A phenylalanine in a loop of the target, a bacterial DUF86 domain-containing protein, marked the site occupied by a 79-residue minibinder. A tyrosine lay next to it, and the helices on either side offered a largely nonpolar surface edged with charged residues.

Target sequence: MPSRDWQLRVQDILQAAQDIEDFTADMTFEEFENNKMVVQSVFYNFVIIGEASNNIPDEIKMRDASIPWRIMGDMRNVMAHEYFQVSLRVVWQTVHRSLPPVITKLQDLIA

Starting binder sequence: MKLKDKYKDEVEKEIFEIAMQVLKENEKELKKVGEFREKIKEELIKQVRIVLGFEPQENEEKVKRVVDEVLEDYEKRLQ

This is the structural model for those sequences.
Amino acid sequence: MPSRDWQLRVQDILQAAQDIEDFTADMTFEEFENNKMVVQSVFYNFVIIGEASNNIPDEIKMRDASIPWRIMGDMRNVMAHEYFQVSLRVVWQTVHRSLPPVITKLQDLIA
Amino acid sequence: MKLKDKYKDEVEKEIFEIAMQVLKENEKELKKVGEFREKIKEELIKQVRIVLGFEPQENEEKVKRVVDEVLEDYEKRLQ
């Protein structure tokens, strides 16, 4: 039986994703890019998402291959600025395009 | 004909737009790393994937091909 540690990691992802959505609510991109505190908070929460995803066992990830487990890990890696700094527009698009389906699928996984 | 007009598939169009945006926003760094093209390509692919929510195997041929074409076109414009 898998330990319940993976459920805690999924809850960490969901909390970080919810915080991102709360922090960016009712903003335009211009407001986002000019608010350093929100930008830093969003970066921090994407790092949490990636770290937590990396700590979920492969056997759990196999239960739902529709969940983009690798993309969540790559969120952390992109924020590490290997060659490019991640653009704020890419961050903004990730918040609004790919993050909401991840939240929904993870909620279903632990329901 | 401009490169953007080549793409009729909606997924290809989205990959193109994100890749072009990332290149444009990183022009300074691109001038510094000309000899590391494969690393630039890897980073473009990664950022396209996180925006669109694509796992590595999802739309893999389209992502790699469109990013290659965008990067090749960009390099031609730099001369």

The binder's first two helices met around that phenylalanine, F84. Its second helix also ran past target Y83, V78 and V90, and its third began near target P68. All structures and binding outcomes described here were computed predictions, and none was measured. Each mutant was built on, and compared with, the best design up to that point, called the template.

## Mutant 1: V51E

V51E put a carboxylate in the binder's second helix, where valine had rested against target V90 and Q93. The mutant was predicted to bind far less well than the template. It could not be placed reliably on the target, so its contacts were unknown. A charge was probably costly to accommodate beside the nonpolar V90.

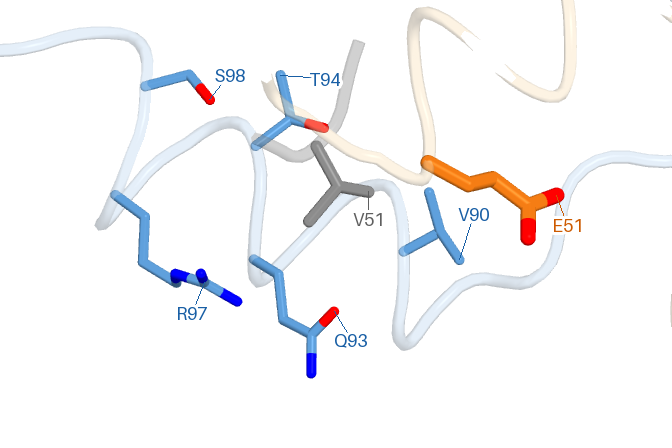
Binder mutation V51E near target V90, Q93 and T94, with the old side chain in gray, the new one in orange and target residues in blue. Each close-up shows one of several predicted models, with close polar atoms joined by dashes; the text counts only contacts that most of the models share.

## Mutant 2: E29L/F36M

E29L/F36M altered the second helix, where E29 had no steady partner and F36 lay against target Y83. With these mutations, the binder was predicted to hold the target less firmly. No dependable structure of the complex emerged, and the loss could not be assigned to either change.

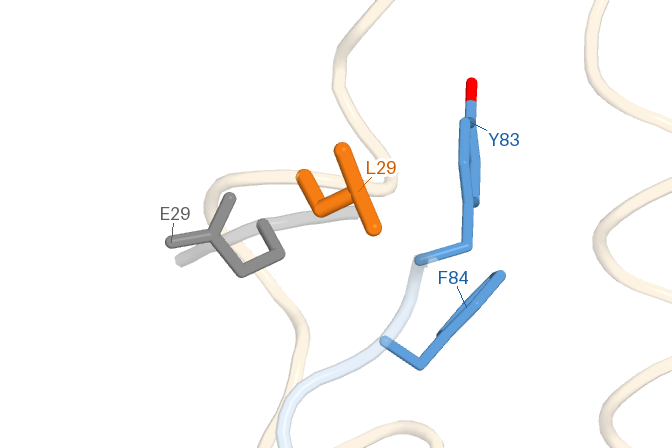
Binder mutation E29L beside target Y83 and F84.

## Mutant 3: E25D/L30A

E25D/L30A shortened two binder side chains. E25, in the first helix, had hydrogen-bonded to target S87, and L30, in the second, had leaned on F84. Predicted affinity increased, and this mutant became the template.

D25 kept the hydrogen bond, while A30 only grazed F84. Binder L23 and E29 now reached that ring, and E29 also met Y83, although the bond from binder Q21 to target Q93 and contacts with target D74 were lost. The smaller side chains may together have let the helices settle more closely around the loop.

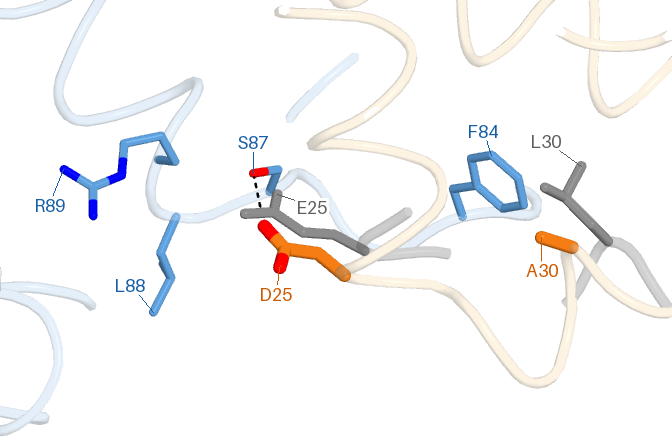
Binder mutations E25D/L30A with target F84, S87 and R89.

## Mutant 4: D25L/K32D

D25L/K32D removed the binder carboxylate that bonded to target S87 and reversed the charge of a second-helix lysine that brushed Y83. The pair was expected to weaken binding greatly. L25 lay along target Q85, V86 and S87 without the hydrogen bond, and binder Q47 lost its own bond to the S87 backbone. The loss of these polar links was a plausible cause, though K32D may have contributed.

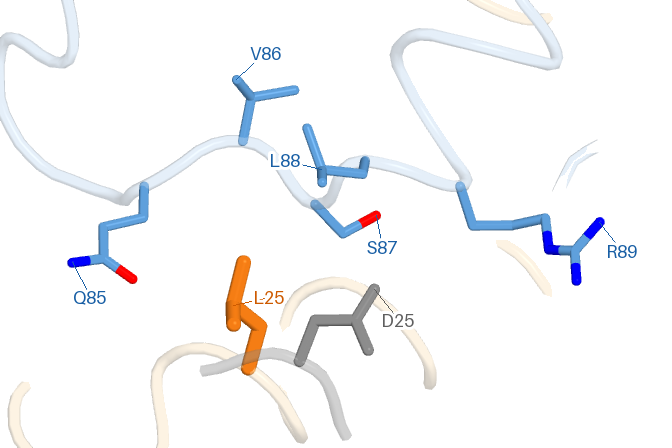
Binder mutation D25L beside target Q85, V86 and S87.

## Mutant 5: D25K/N26K

D25K/N26K placed lysines at the end of the binder's first helix and in the adjoining loop. D25 had bonded to target S87, while N26 had touched F84 and bonded to the Q85 backbone. Set against the template, the mutant bound far more weakly in the prediction, and its position on the target was uncertain. Lysine cannot accept hydrogen bonds through its charged side chain, and nearby target R89 may also have repelled it.

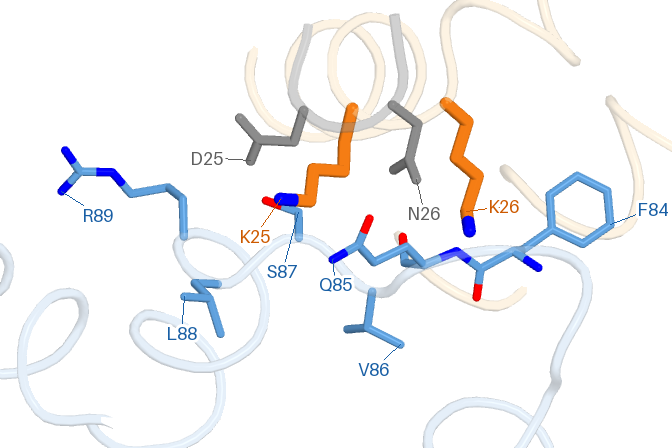
Binder mutations D25K/N26K near target F84, Q85, S87 and R89.

## Mutant 6: I50L

I50L changed a second-helix residue that sat among target I71, M75, V78 and V90 and made a backbone hydrogen bond to S98. The binder carrying it outperformed the template in predicted binding and replaced it.

L50 kept that bond and lay against target M75 and T94, while binder A30 came into fuller contact with F84. Leucine matches isoleucine in size but branches farther from the backbone, so the gain probably reflected a better fit between the target's helices.

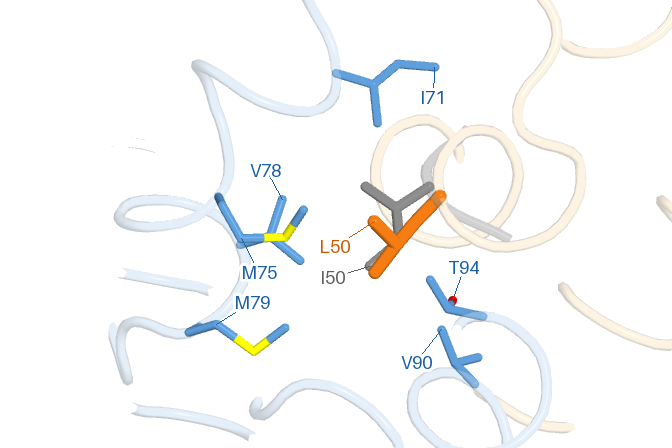
Binder mutation I50L among target I71, M75, V78, V90 and T94.

## Mutant 7: V22S/R49V

V22S/R49V replaced a first-helix valine that touched target F84 and a second-helix arginine that touched I71. The modelled binder held the target much less firmly. V49 still reached I71, but S22 merely skimmed F84 and V90. Reduced nonpolar cover for F84 was a likely reason, although the mutations were not separated.

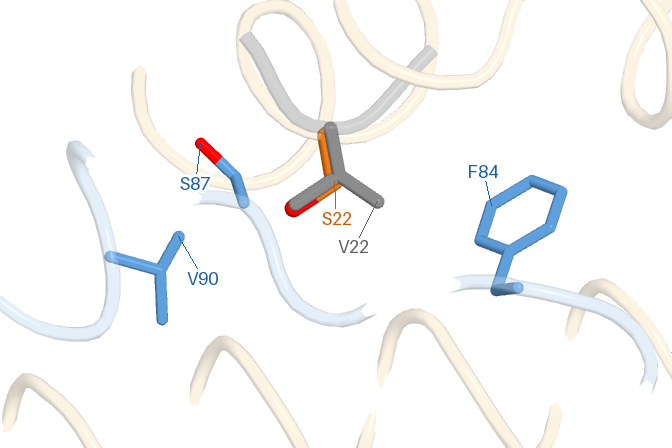
Binder mutation V22S near target F84, S87 and V90.

## Mutant 8: K46F/V51R

K46F/V51R added bulk to the second helix, where K46 had contacted target V78, and V51 had met V90 and Q93. Computed affinity fell sharply relative to the template.

F46 spread across target I71, D74, M75 and V78, and R51 still touched V90, but the binder shifted and lost the salt bridge from its E14 to target R97. Taken with V51E, this suggested that position 51 tolerated neither charge, though F46 could also have forced the shift.

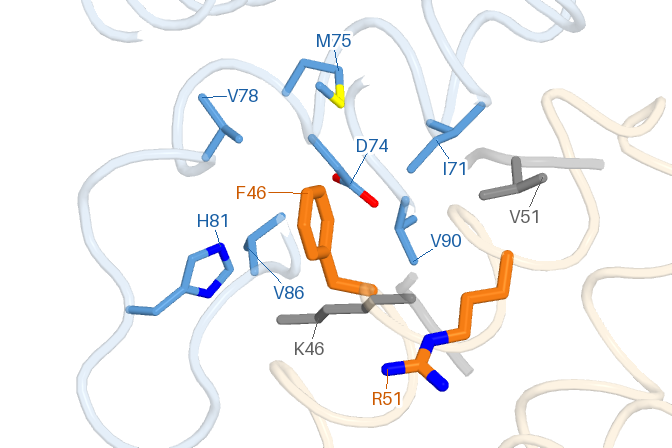
Binder mutations K46F/V51R with target I71, D74, M75, V78 and V90.

## Mutant 9: V22M/G53T

V22M/G53T enlarged the binder valine beside target F84 and a loop glycine lying just within reach of target P68, I71 and S98. These changes were expected to weaken binding severely. M22 contacted F84 and V90, and T53 contacted P68 and I71, but binder A30 left F84 and E29 lost its backbone hydrogen bond to Y83. Methionine may have crowded the target loop, or threonine may have strained a turn suited to glycine.

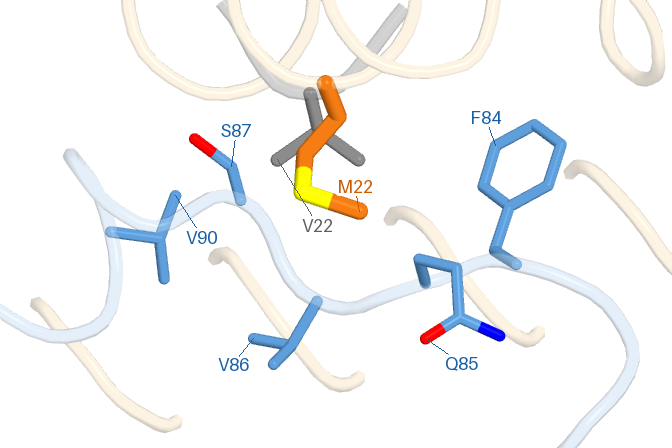
Binder mutation V22M beside target F84, V86 and V90.

## Mutant 10: F54E

F54E exchanged a third-helix aromatic ring, only lightly in contact with target I71, for a carboxylate. Mutant and template were predicted to bind about equally, and the template was kept. E54 made glancing contacts with target S66, P68 and I71, presumably remaining exposed enough for water to solvate its charge.

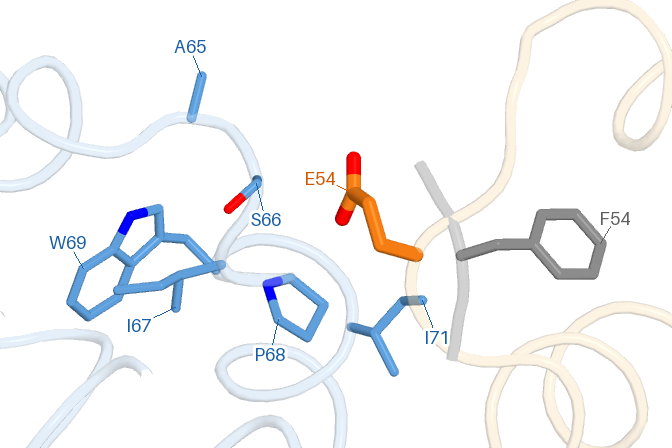
Binder mutation F54E near target S66, P68 and I71.

## Mutant 11: E29L

E29L was now made alone, in a template where E29 lay against target Y83 and F84 and formed a backbone hydrogen bond to Y83. This binder underperformed the template in predicted binding. L29 retained only the F84 contact, while binder A30 parted from F84 and I40 from Y83. The branched leucine apparently fitted the aromatic pair less well than glutamate, despite being more hydrophobic.

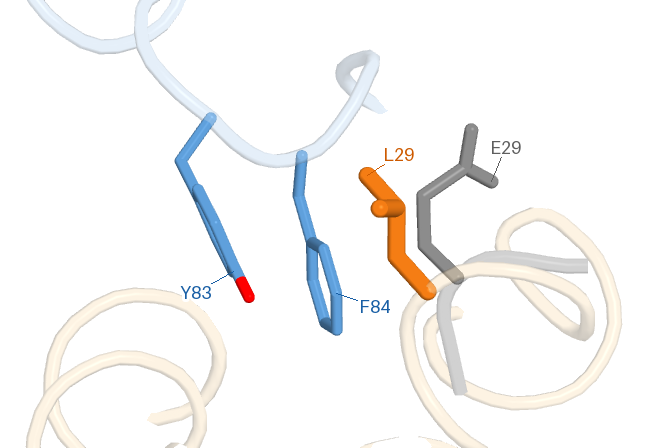
Binder mutation E29L with the target aromatic residues Y83 and F84.

## Mutant 12: V22T/E55V

V22T/E55V introduced a hydroxyl beside target F84 and removed a third-helix glutamate that grazed target S66, R70 and I71. With both, the binder was predicted to hold the target far less firmly.

T22 still touched F84, and V55 had no lasting partner. Binder G53 gained a backbone bond to target S98, but E29 lost its bond to Y83 and A30 its contact with F84. Because threonine resembles valine in shape, polarity at position 22 was a reasonable suspect, though E55V was not excluded.

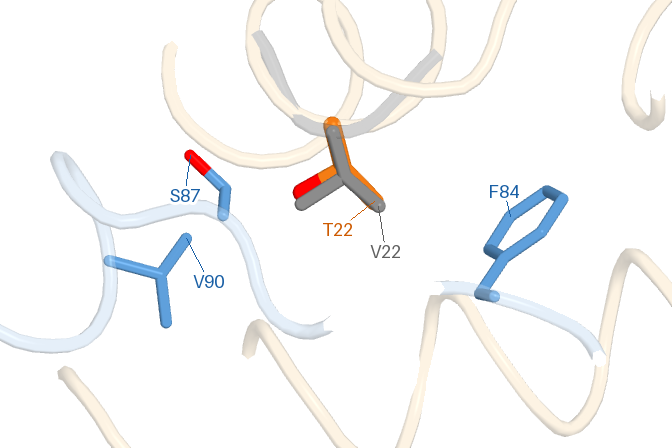
Binder mutation V22T near target F84, S87 and V90.

## Mutant 13: K32M/R49K

K32M/R49K changed two second-helix residues, K32 at the fringe of target Y83 and R49 against I71. Predicted affinity was roughly maintained, and the template stayed. Both replacements reproduced the earlier contacts, which suggested that lysine served I71 as well as arginine and that the positive charge at position 32 mattered little.

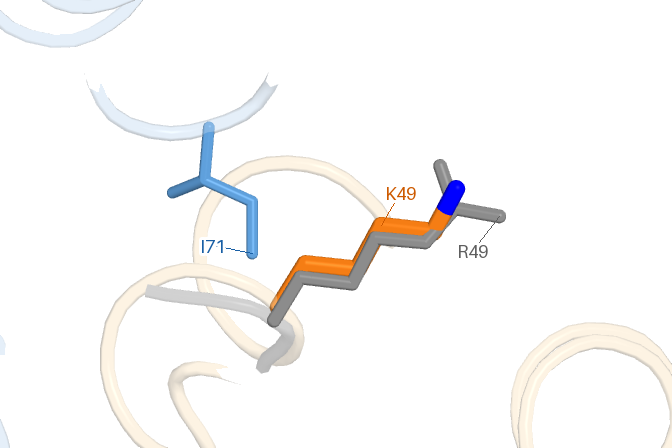
Binder mutation R49K beside target I71.

## Mutant 14: E55T

E55T shortened and neutralized the binder glutamate that skirted target S66, R70 and I71. It was expected to leave binding essentially unchanged and was not carried forward. T55 made no persistent contact, so the glutamate's light touches had probably contributed little in this template.

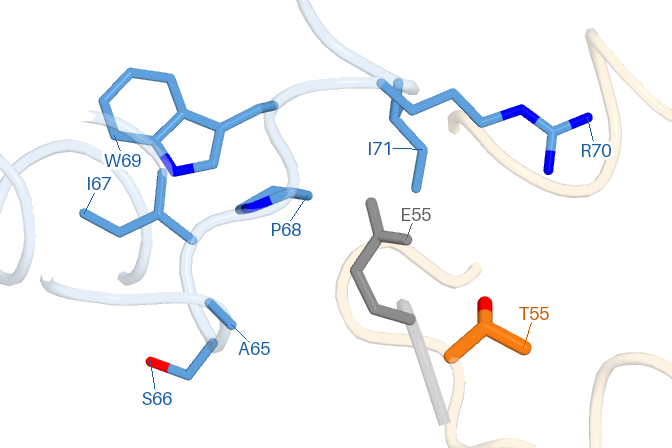
Binder mutation E55T near target S66, R70 and I71.

## Mutant 15: F36Y

F36Y added a hydroxyl to the second-helix ring resting on target Y83. In the prediction, mutant and template bound about the same, and the template was retained. Y36 met Y83 as phenylalanine had, so the ring seemed to supply the contact with little help from the hydroxyl.

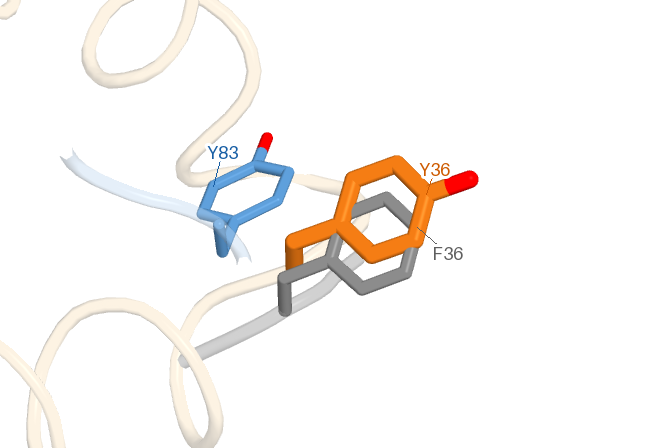
Binder mutation F36Y beside target Y83.

## Mutant 16: E43S/P56A

E43S/P56A replaced a second-helix glutamate, which touched target F84 and lay close to the like charge of E82, and a third-helix proline with no steady partner. Predicted binding surpassed that of the template, and both mutations were kept.

S43 still touched F84, and A56 stayed clear of the target. Salt bridges formed from binder K46 to target E82 and from binder E55 to target R97, and binder Q57 bonded to the S66 backbone. Serine probably relieved the repulsion with E82, while removing proline may have let the third helix adjust. Neither effect was isolated.

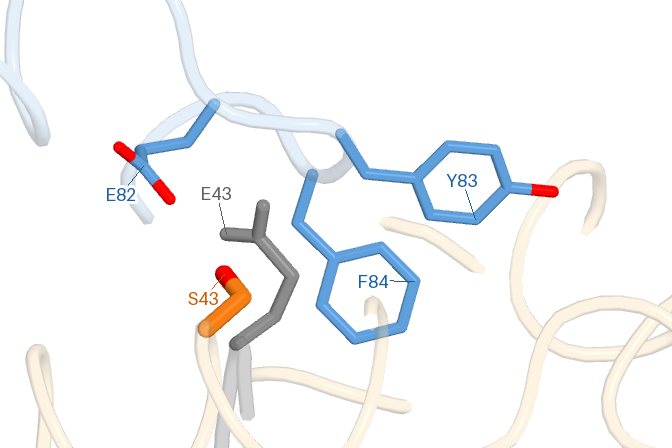
Binder mutation E43S with target E82, Y83 and F84.

## The resulting interface

The best design overall carried E25D/L30A/E43S/I50L/P56A and was predicted to bind far better than the starting binder.

Final binder sequence: MKLKDKYKDEVEKEIFEIAMQVLKDNEKEAKKVGEFREKIKESLIKQVRLVLGFEAQENEEKVKRVVDEVLEDYEKRLQ

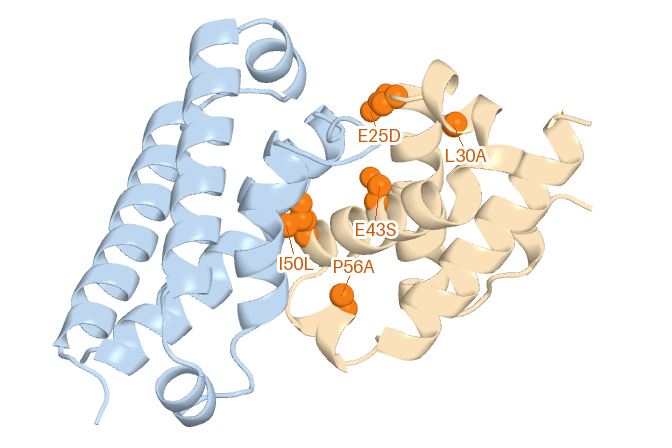
The whole final complex, with the target in pale blue, the binder in pale orange and the side chains that differed from the start as orange spheres.

The predictions favored a close enclosure of target Y83 and F84. Binder V22, L23, N26, E29, A30, I40 and L44 surrounded F84, and either phenylalanine or tyrosine at position 36 served Y83. Glutamate was preferred to leucine at 29, and a hydrogen-bond acceptor such as aspartate at 25 suited target S87. Valine was the safest choice at 22, where smaller, larger and more polar replacements all fared badly, though always alongside another mutation.

Along the target's helices, the predictions favored aliphatic side chains, with leucine at binder position 50 and valine at 51. At the edges, the best design paired binder E14 and E55 with target R97, and offered target E82 a lysine at 46 and a small neutral residue at 43. Positions 32, 49, 54 and 55 tolerated some variation in the template tested. The changes to avoid, by the same predictions, were charge at 51, leucine or lysine in place of the polar links at 25 and 26, and added bulk that gained local contacts while loosening the fit around F84.